Researcher: The target is an AN1-type domain-containing protein from Chloroflexota.

Target sequence: MVVPVEESCSHRAGLFRPPCGRDAVAFCVYCGAPFCAEHGERNDDYTDVCVRKRCRAKYADVHEHRDFVRRHADSNRMSVCAHDDCRERMQHRCARCGLEFCEEHVAQRDTVDPNDPKRVEVRALVCEHCHERRKLWR

Starting binder sequence: MLSREERIRRFERRWEEQFEIRFEAAYQAALEKTLGLVMRDFRENFRRNFLRQAYREYQRAFEREFLQ

Modeller: All structures and outcomes here are computed, with each verdict coming from a prediction of the interface rather than a measurement.

Researcher: The first design is F46->L, in the binder's second helix. F46 rests against target Y46 and T47. How does it fare?

Modeller: It ranks worse than the start, and the binder cannot be placed with confidence. Leucine is still hydrophobic, but it probably covers the target tyrosine less well than a flat aromatic ring.

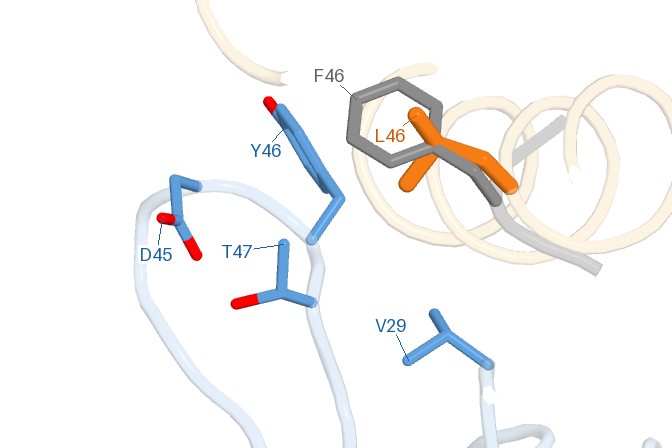
F46->L is shown with target V29, D45, Y46 and T47, with the old side chain in gray, the new in orange and the target's residues in blue. Here and below, any dashes link polar atoms that lie close in one sampled model; only those that persist from model to model count as bonds in the text.

Researcher: What about L51->Q with Y58->R? Further along that helix, L51 touches target P4 and Y58 lies against target M1.

Modeller: The pair is expected to reduce affinity, and its position on the target is uncertain. Both mutations put more polar groups where the target offers nonpolar side chains, so either could be responsible.

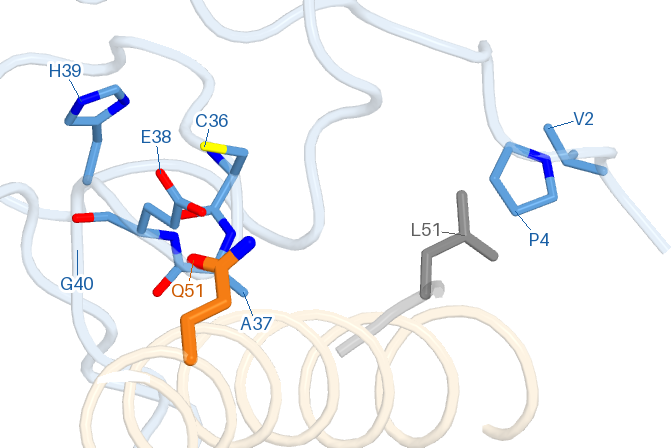
L51->Q is shown with target residues including V2 and P4.

Researcher: Take E12->A with V38->I. In the first helix, E12 touches target M1 and hydrogen-bonds to its backbone. V38, in the loop between the helices, grazes target P114 and N115.

Modeller: This design is computed to be unfavorable, with no reliable binding mode. Alanine cannot make that side-chain hydrogen bond, and isoleucine may crowd the loop, but their effects cannot be separated.

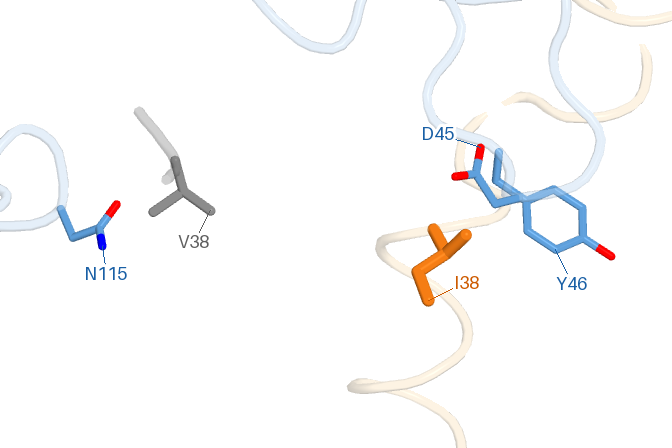
V38->I appears with target D45, Y46 and N115.

Researcher: And F46->I with R52->A? F46 sits on target Y46 and T47, while binder R52 lies against target F27 and hydrogen-bonds to the backbone of target A24.

Modeller: They are inferior by the score, and the complex is poorly defined. Position 46 again loses its ring, and alanine has neither the reach nor the donor groups of arginine. Both losses could matter.

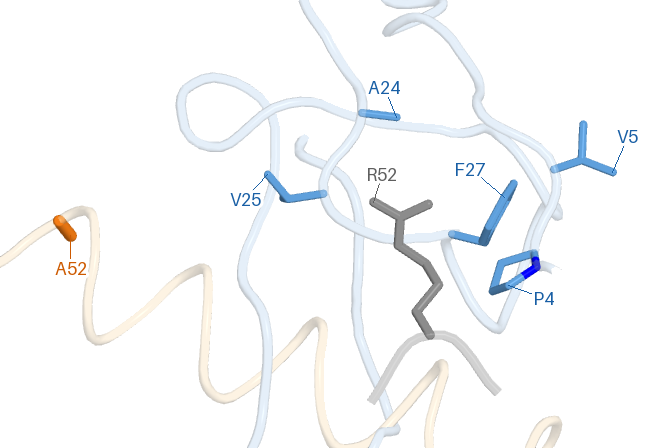
R52->A is drawn with target P4, V5, A24, V25 and F27.

Researcher: Suppose we combine F19->Y and R56->M. Binder F19 touches target M1, and binder R56 sits near the like charge of target R42.

Modeller: The combination is predicted to be harmful and leaves the placement in doubt. Removing a repulsion sounds useful, but any benefit may be outweighed by the new hydroxyl at 19 or the loss of a soluble, charged side chain at 56.

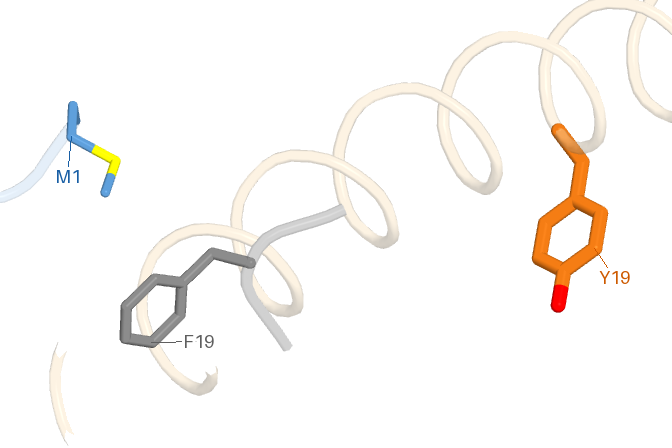
F19->Y is shown with target M1.

Researcher: How about V38->A with N45->Q? V38 brushes target P114 and N115. N45, in the second helix, touches target V29 and hydrogen-bonds to the backbone of target C28 and V29.

Modeller: That ranks worse, without a dependable arrangement of the two chains. Backbone hydrogen bonds demand precise geometry, so glutamine's extra carbon may push the amide too far. The smaller loop residue could also contribute.

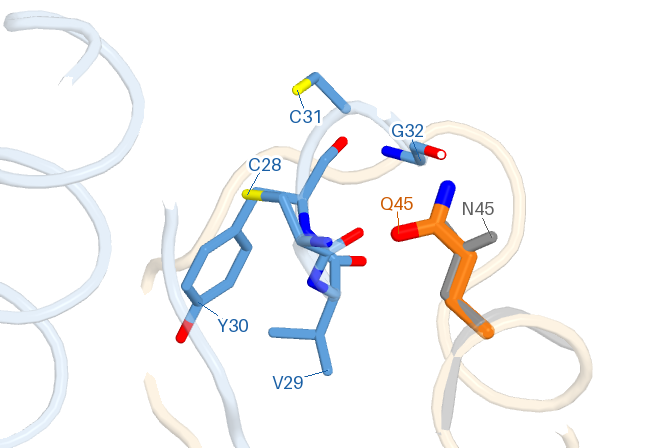
N45->Q appears with target C28, V29, Y30, C31 and G32.

Researcher: Consider E16->A with L37->R. E16, in the first helix, contacts target M1 and hydrogen-bonds to its backbone. L37, in the loop, leans on target W137.

Modeller: Affinity is expected to fall, and no clear docking position emerges. One mutation removes a hydrogen-bonding group and the other puts charge into a hydrophobic contact. This pair alone cannot tell us which matters more.

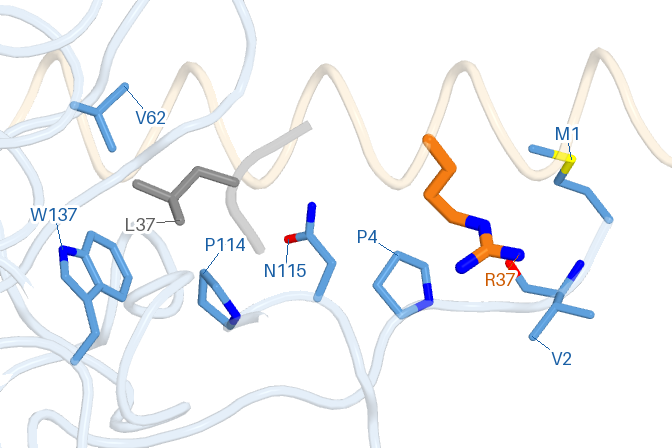
L37->R is drawn with target residues including P114, N115 and W137.

Researcher: What does R48->Q do? In the second helix, R48 lies against target F27 and hydrogen-bonds to the backbone of target G32.

Modeller: It is computed to be unfavorable, so the starting binder is still the current lead. The variant's contacts are uncertain, but glutamine is shorter and neutral, and may be unable to cover the ring while reaching the backbone.

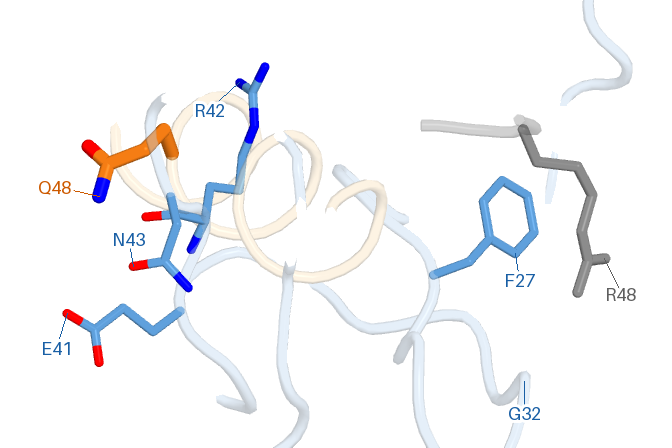
R48->Q is shown with target residues including F27 and G32.

Researcher: And E16->D, at the glutamate that touches target M1 and bonds to its backbone?

Modeller: It is expected to enhance affinity and becomes the current lead. D16 keeps both contacts, so they do not explain the gain. Possibly the shorter side chain holds the same acidic group in place with less flexibility to lose.

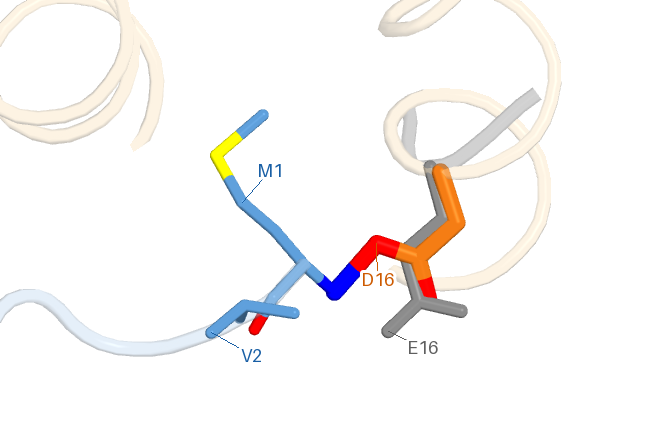
E16->D appears with target M1 and V2.

Researcher: Building on D16, what about E65->R? E65 is near the binder's C-terminus and has no lasting contact with the target.

Modeller: It ranks far worse than the current lead, and the binder's placement becomes unreliable. No lost contact accounts for that. Reversing the charge might disturb electrostatics within an already arginine-rich binder.

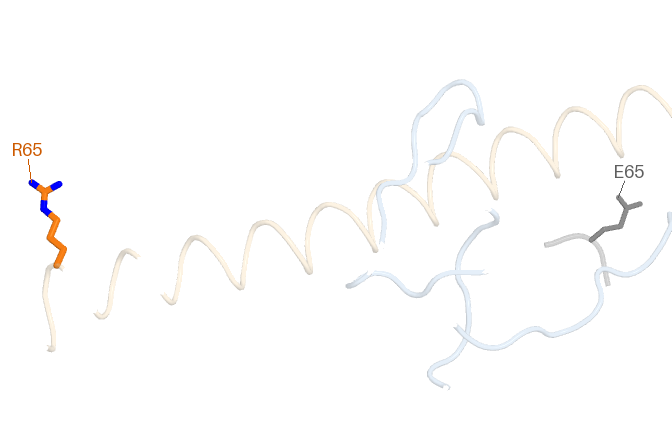
E65->R is shown with no target residue close enough to draw.

Researcher: E44, earlier in the second helix, also lacks a consistent target contact. How does E44->R compare?

Modeller: On this background it is predicted to be very harmful, with no trustworthy model of the complex. Again, the contacts offer no explanation.

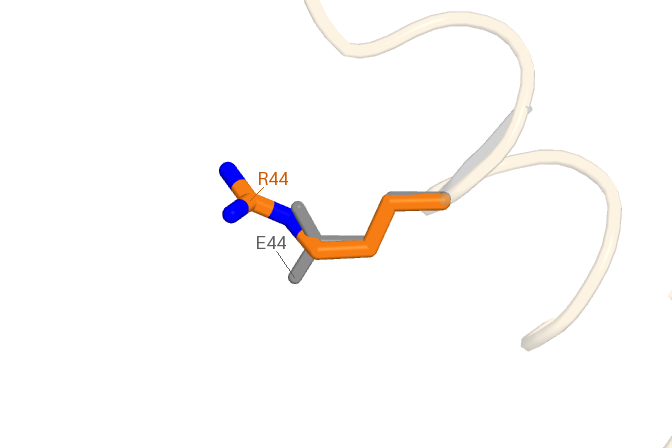
E44->R is shown without target residues, as none lies near enough.

Researcher: Take W15->A with L51->D. W15, in the first helix, makes no regular target contact, while L51 now rests on target V2 and P4.

Modeller: The design is far inferior by the score, and where it would sit is unclear. Aspartate is a poor chemical match for valine and proline, and removing tryptophan might loosen the binder's own fold. Neither is isolated here.

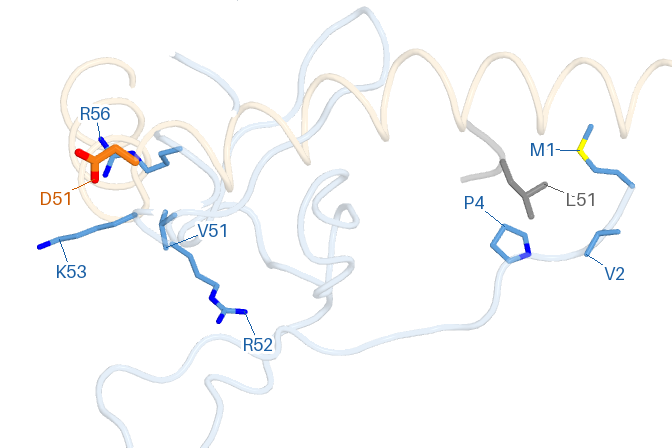
L51->D is drawn with target residues including M1, V2 and P4.

Researcher: What about E12->D? In the current lead, E12 only skims target M1.

Modeller: A large drop in affinity is expected, and the binding mode is unresolved. So faint a contact hardly explains it. Aspartate generally favors helices less than glutamate, which may matter here, although position 16 accommodates it.

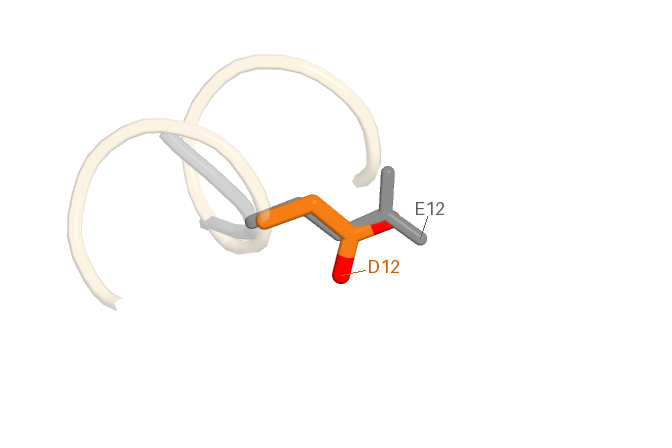
E12->D is shown with no target residue in drawing range.

Researcher: How does L37->R do alone? In the current lead, this loop leucine nestles against target R133 and W137.

Modeller: It is computed to be strongly unfavorable, and the binder finds no well-defined seat. Arginine would bring a positive charge close to target R133 and probably fits the tryptophan contact less well than leucine.

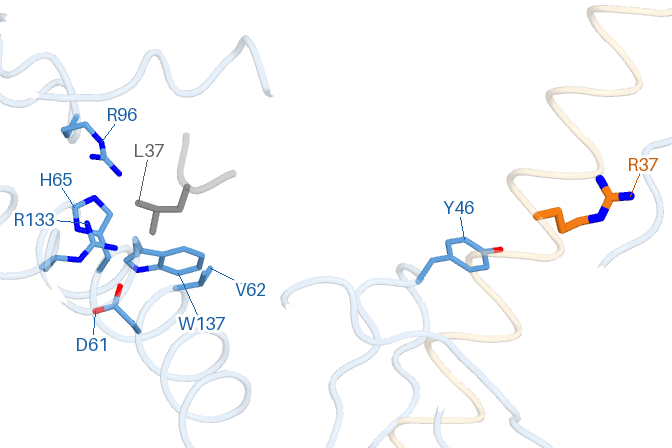
L37->R appears with target residues including H65, R133 and W137.

Researcher: Consider D16->E with N49->K. D16 touches and hydrogen-bonds to target M1. N49, in the second helix, contacts target F27 and D48, with hydrogen bonds to D48 and the backbone of target F27 and Y46.

Modeller: This ranks far worse, with the docking left uncertain. Returning to E16 undoes the earlier gain, so lysine cannot take all the blame. Still, although it could pair with target D48, it probably cannot reproduce the network of a compact amide that both donates and accepts hydrogen bonds.

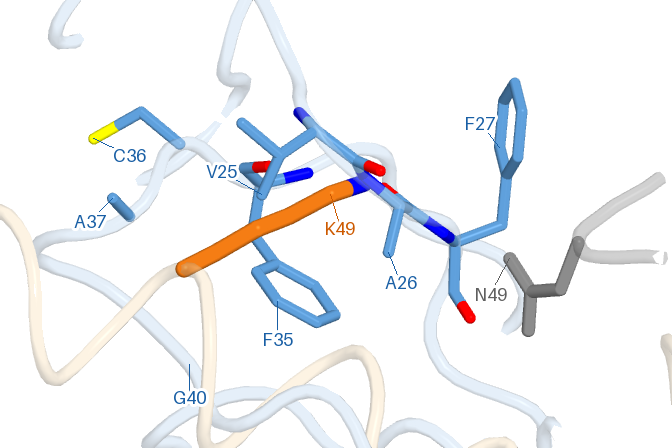
N49->K is shown with target residues including V25, A26 and F27.

Researcher: And L37->V with F46->W? L37 meets target R133 and W137, and binder F46 meets target Y46 and T47.

Modeller: Together they are predicted to be very harmful, and no convincing complex forms in the prediction. Valine may be too short or tryptophan too bulky, so keeping hydrophobic character at both sites is apparently not enough.

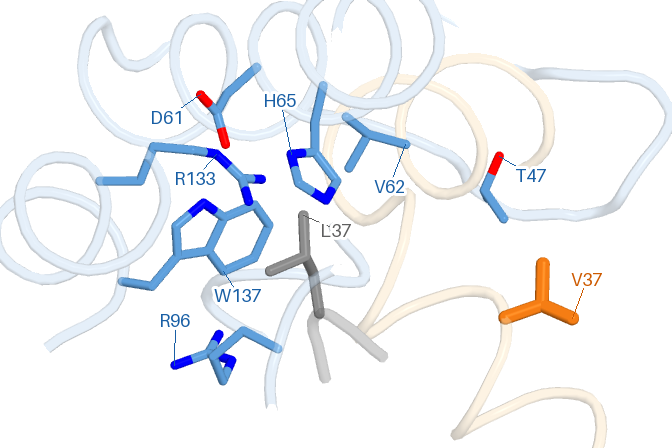
L37->V is drawn with target residues including V62, H65, R133 and W137.

Researcher: Suppose T34->S is paired with E44->R. T34, at the end of the first helix, lightly touches target V62, and E44 has no persistent target contact.

Modeller: The pair is superior by the score and becomes the current lead. S34 still just brushes target V62 and R44 has no steady partner, but binder R48 gains a salt bridge with target E7. Since E44->R alone ranks far worse, its effect seems to depend on the serine. T34->S has no design of its own, and the local contacts do not explain the interplay.

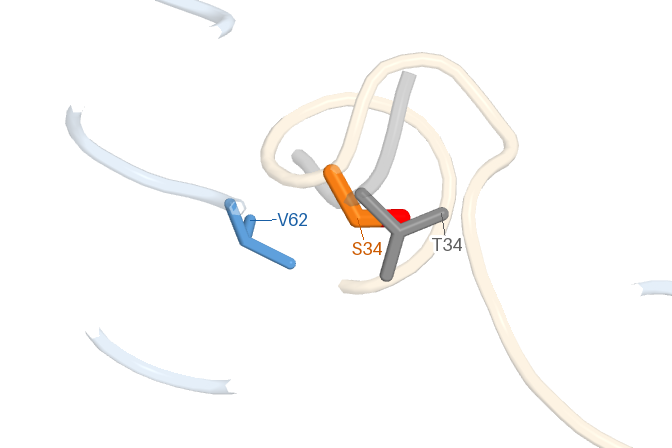
T34->S appears with target V62.

Researcher: With those carried forward, what about R22->E and R40->P? R22, in the first helix, has no stable target contact, and R40, in the loop, grazes target P114.

Modeller: They are expected to enhance affinity, giving a new current lead. P40 settles against target P117, while E22 makes no sustained contact. Binder E12 loses its hydrogen bond to target M1, and F19 also loses contact with that methionine. Proline may stiffen the loop while adding a nonpolar contact, but the reduced positive charge could help too, so the credit belongs to the pair.

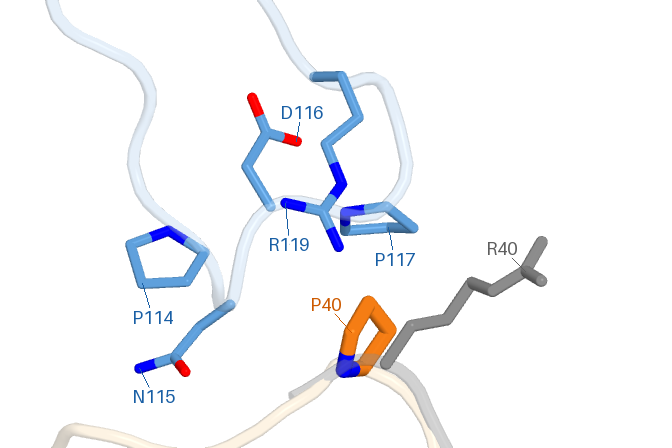
R40->P is shown with target P114, N115, D116, P117 and R119.

Researcher: Which design is best overall?

Modeller: That one, carrying E16->D, R22->E, T34->S, R40->P and E44->R. It ranks far better than the start, and its interface is predicted with confidence.

Final binder sequence: MLSREERIRRFERRWDEQFEIEFEAAYQAALEKSLGLVMPDFRRNFRRNFLRQAYREYQRAFEREFLQ

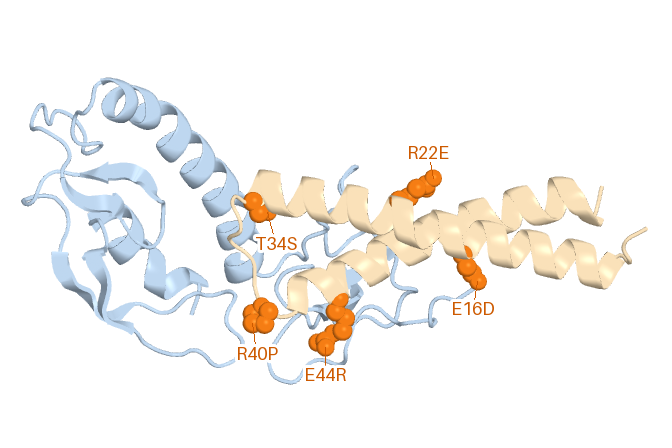
The final complex is shown with the target in pale blue, the binder in pale orange and the side chains that differ from the start as orange spheres.

Researcher: What does this target want from a binder?

Modeller: The predictions favor a second helix that combines aromatic packing with short amides. Binder F42 covers target V29 and Y30, and F46 and F50 meet target Y46. N45 and N49 hydrogen-bond to the target backbone, while the long arginines R48 and R52 lie against target F27, with R48 also reaching target E7. The target's nonpolar N-terminal stretch suits binder L51, Y55 and Y58, with D16 bonding to the backbone of target M1.

In the loop, the predictions favor hydrophobic side chains: L35 against target R66 and V69, L37 and M39 against target W137, and P40 against target P117. The backbone of binder G36 and V38 bonds to target N115, and nearby K33 pairs with target D45.

The clearest interface changes to avoid are leucine at binder position 46, arginine at 37 and glutamine at 48, each predicted to be harmful alone. Polar residues at 51 and longer ones at 45 or 49 also look risky, though that evidence comes only from pairs. Positions with little target contact need care too: E12->D and E65->R rank far worse, and R44 is favored only in designs that also carry S34.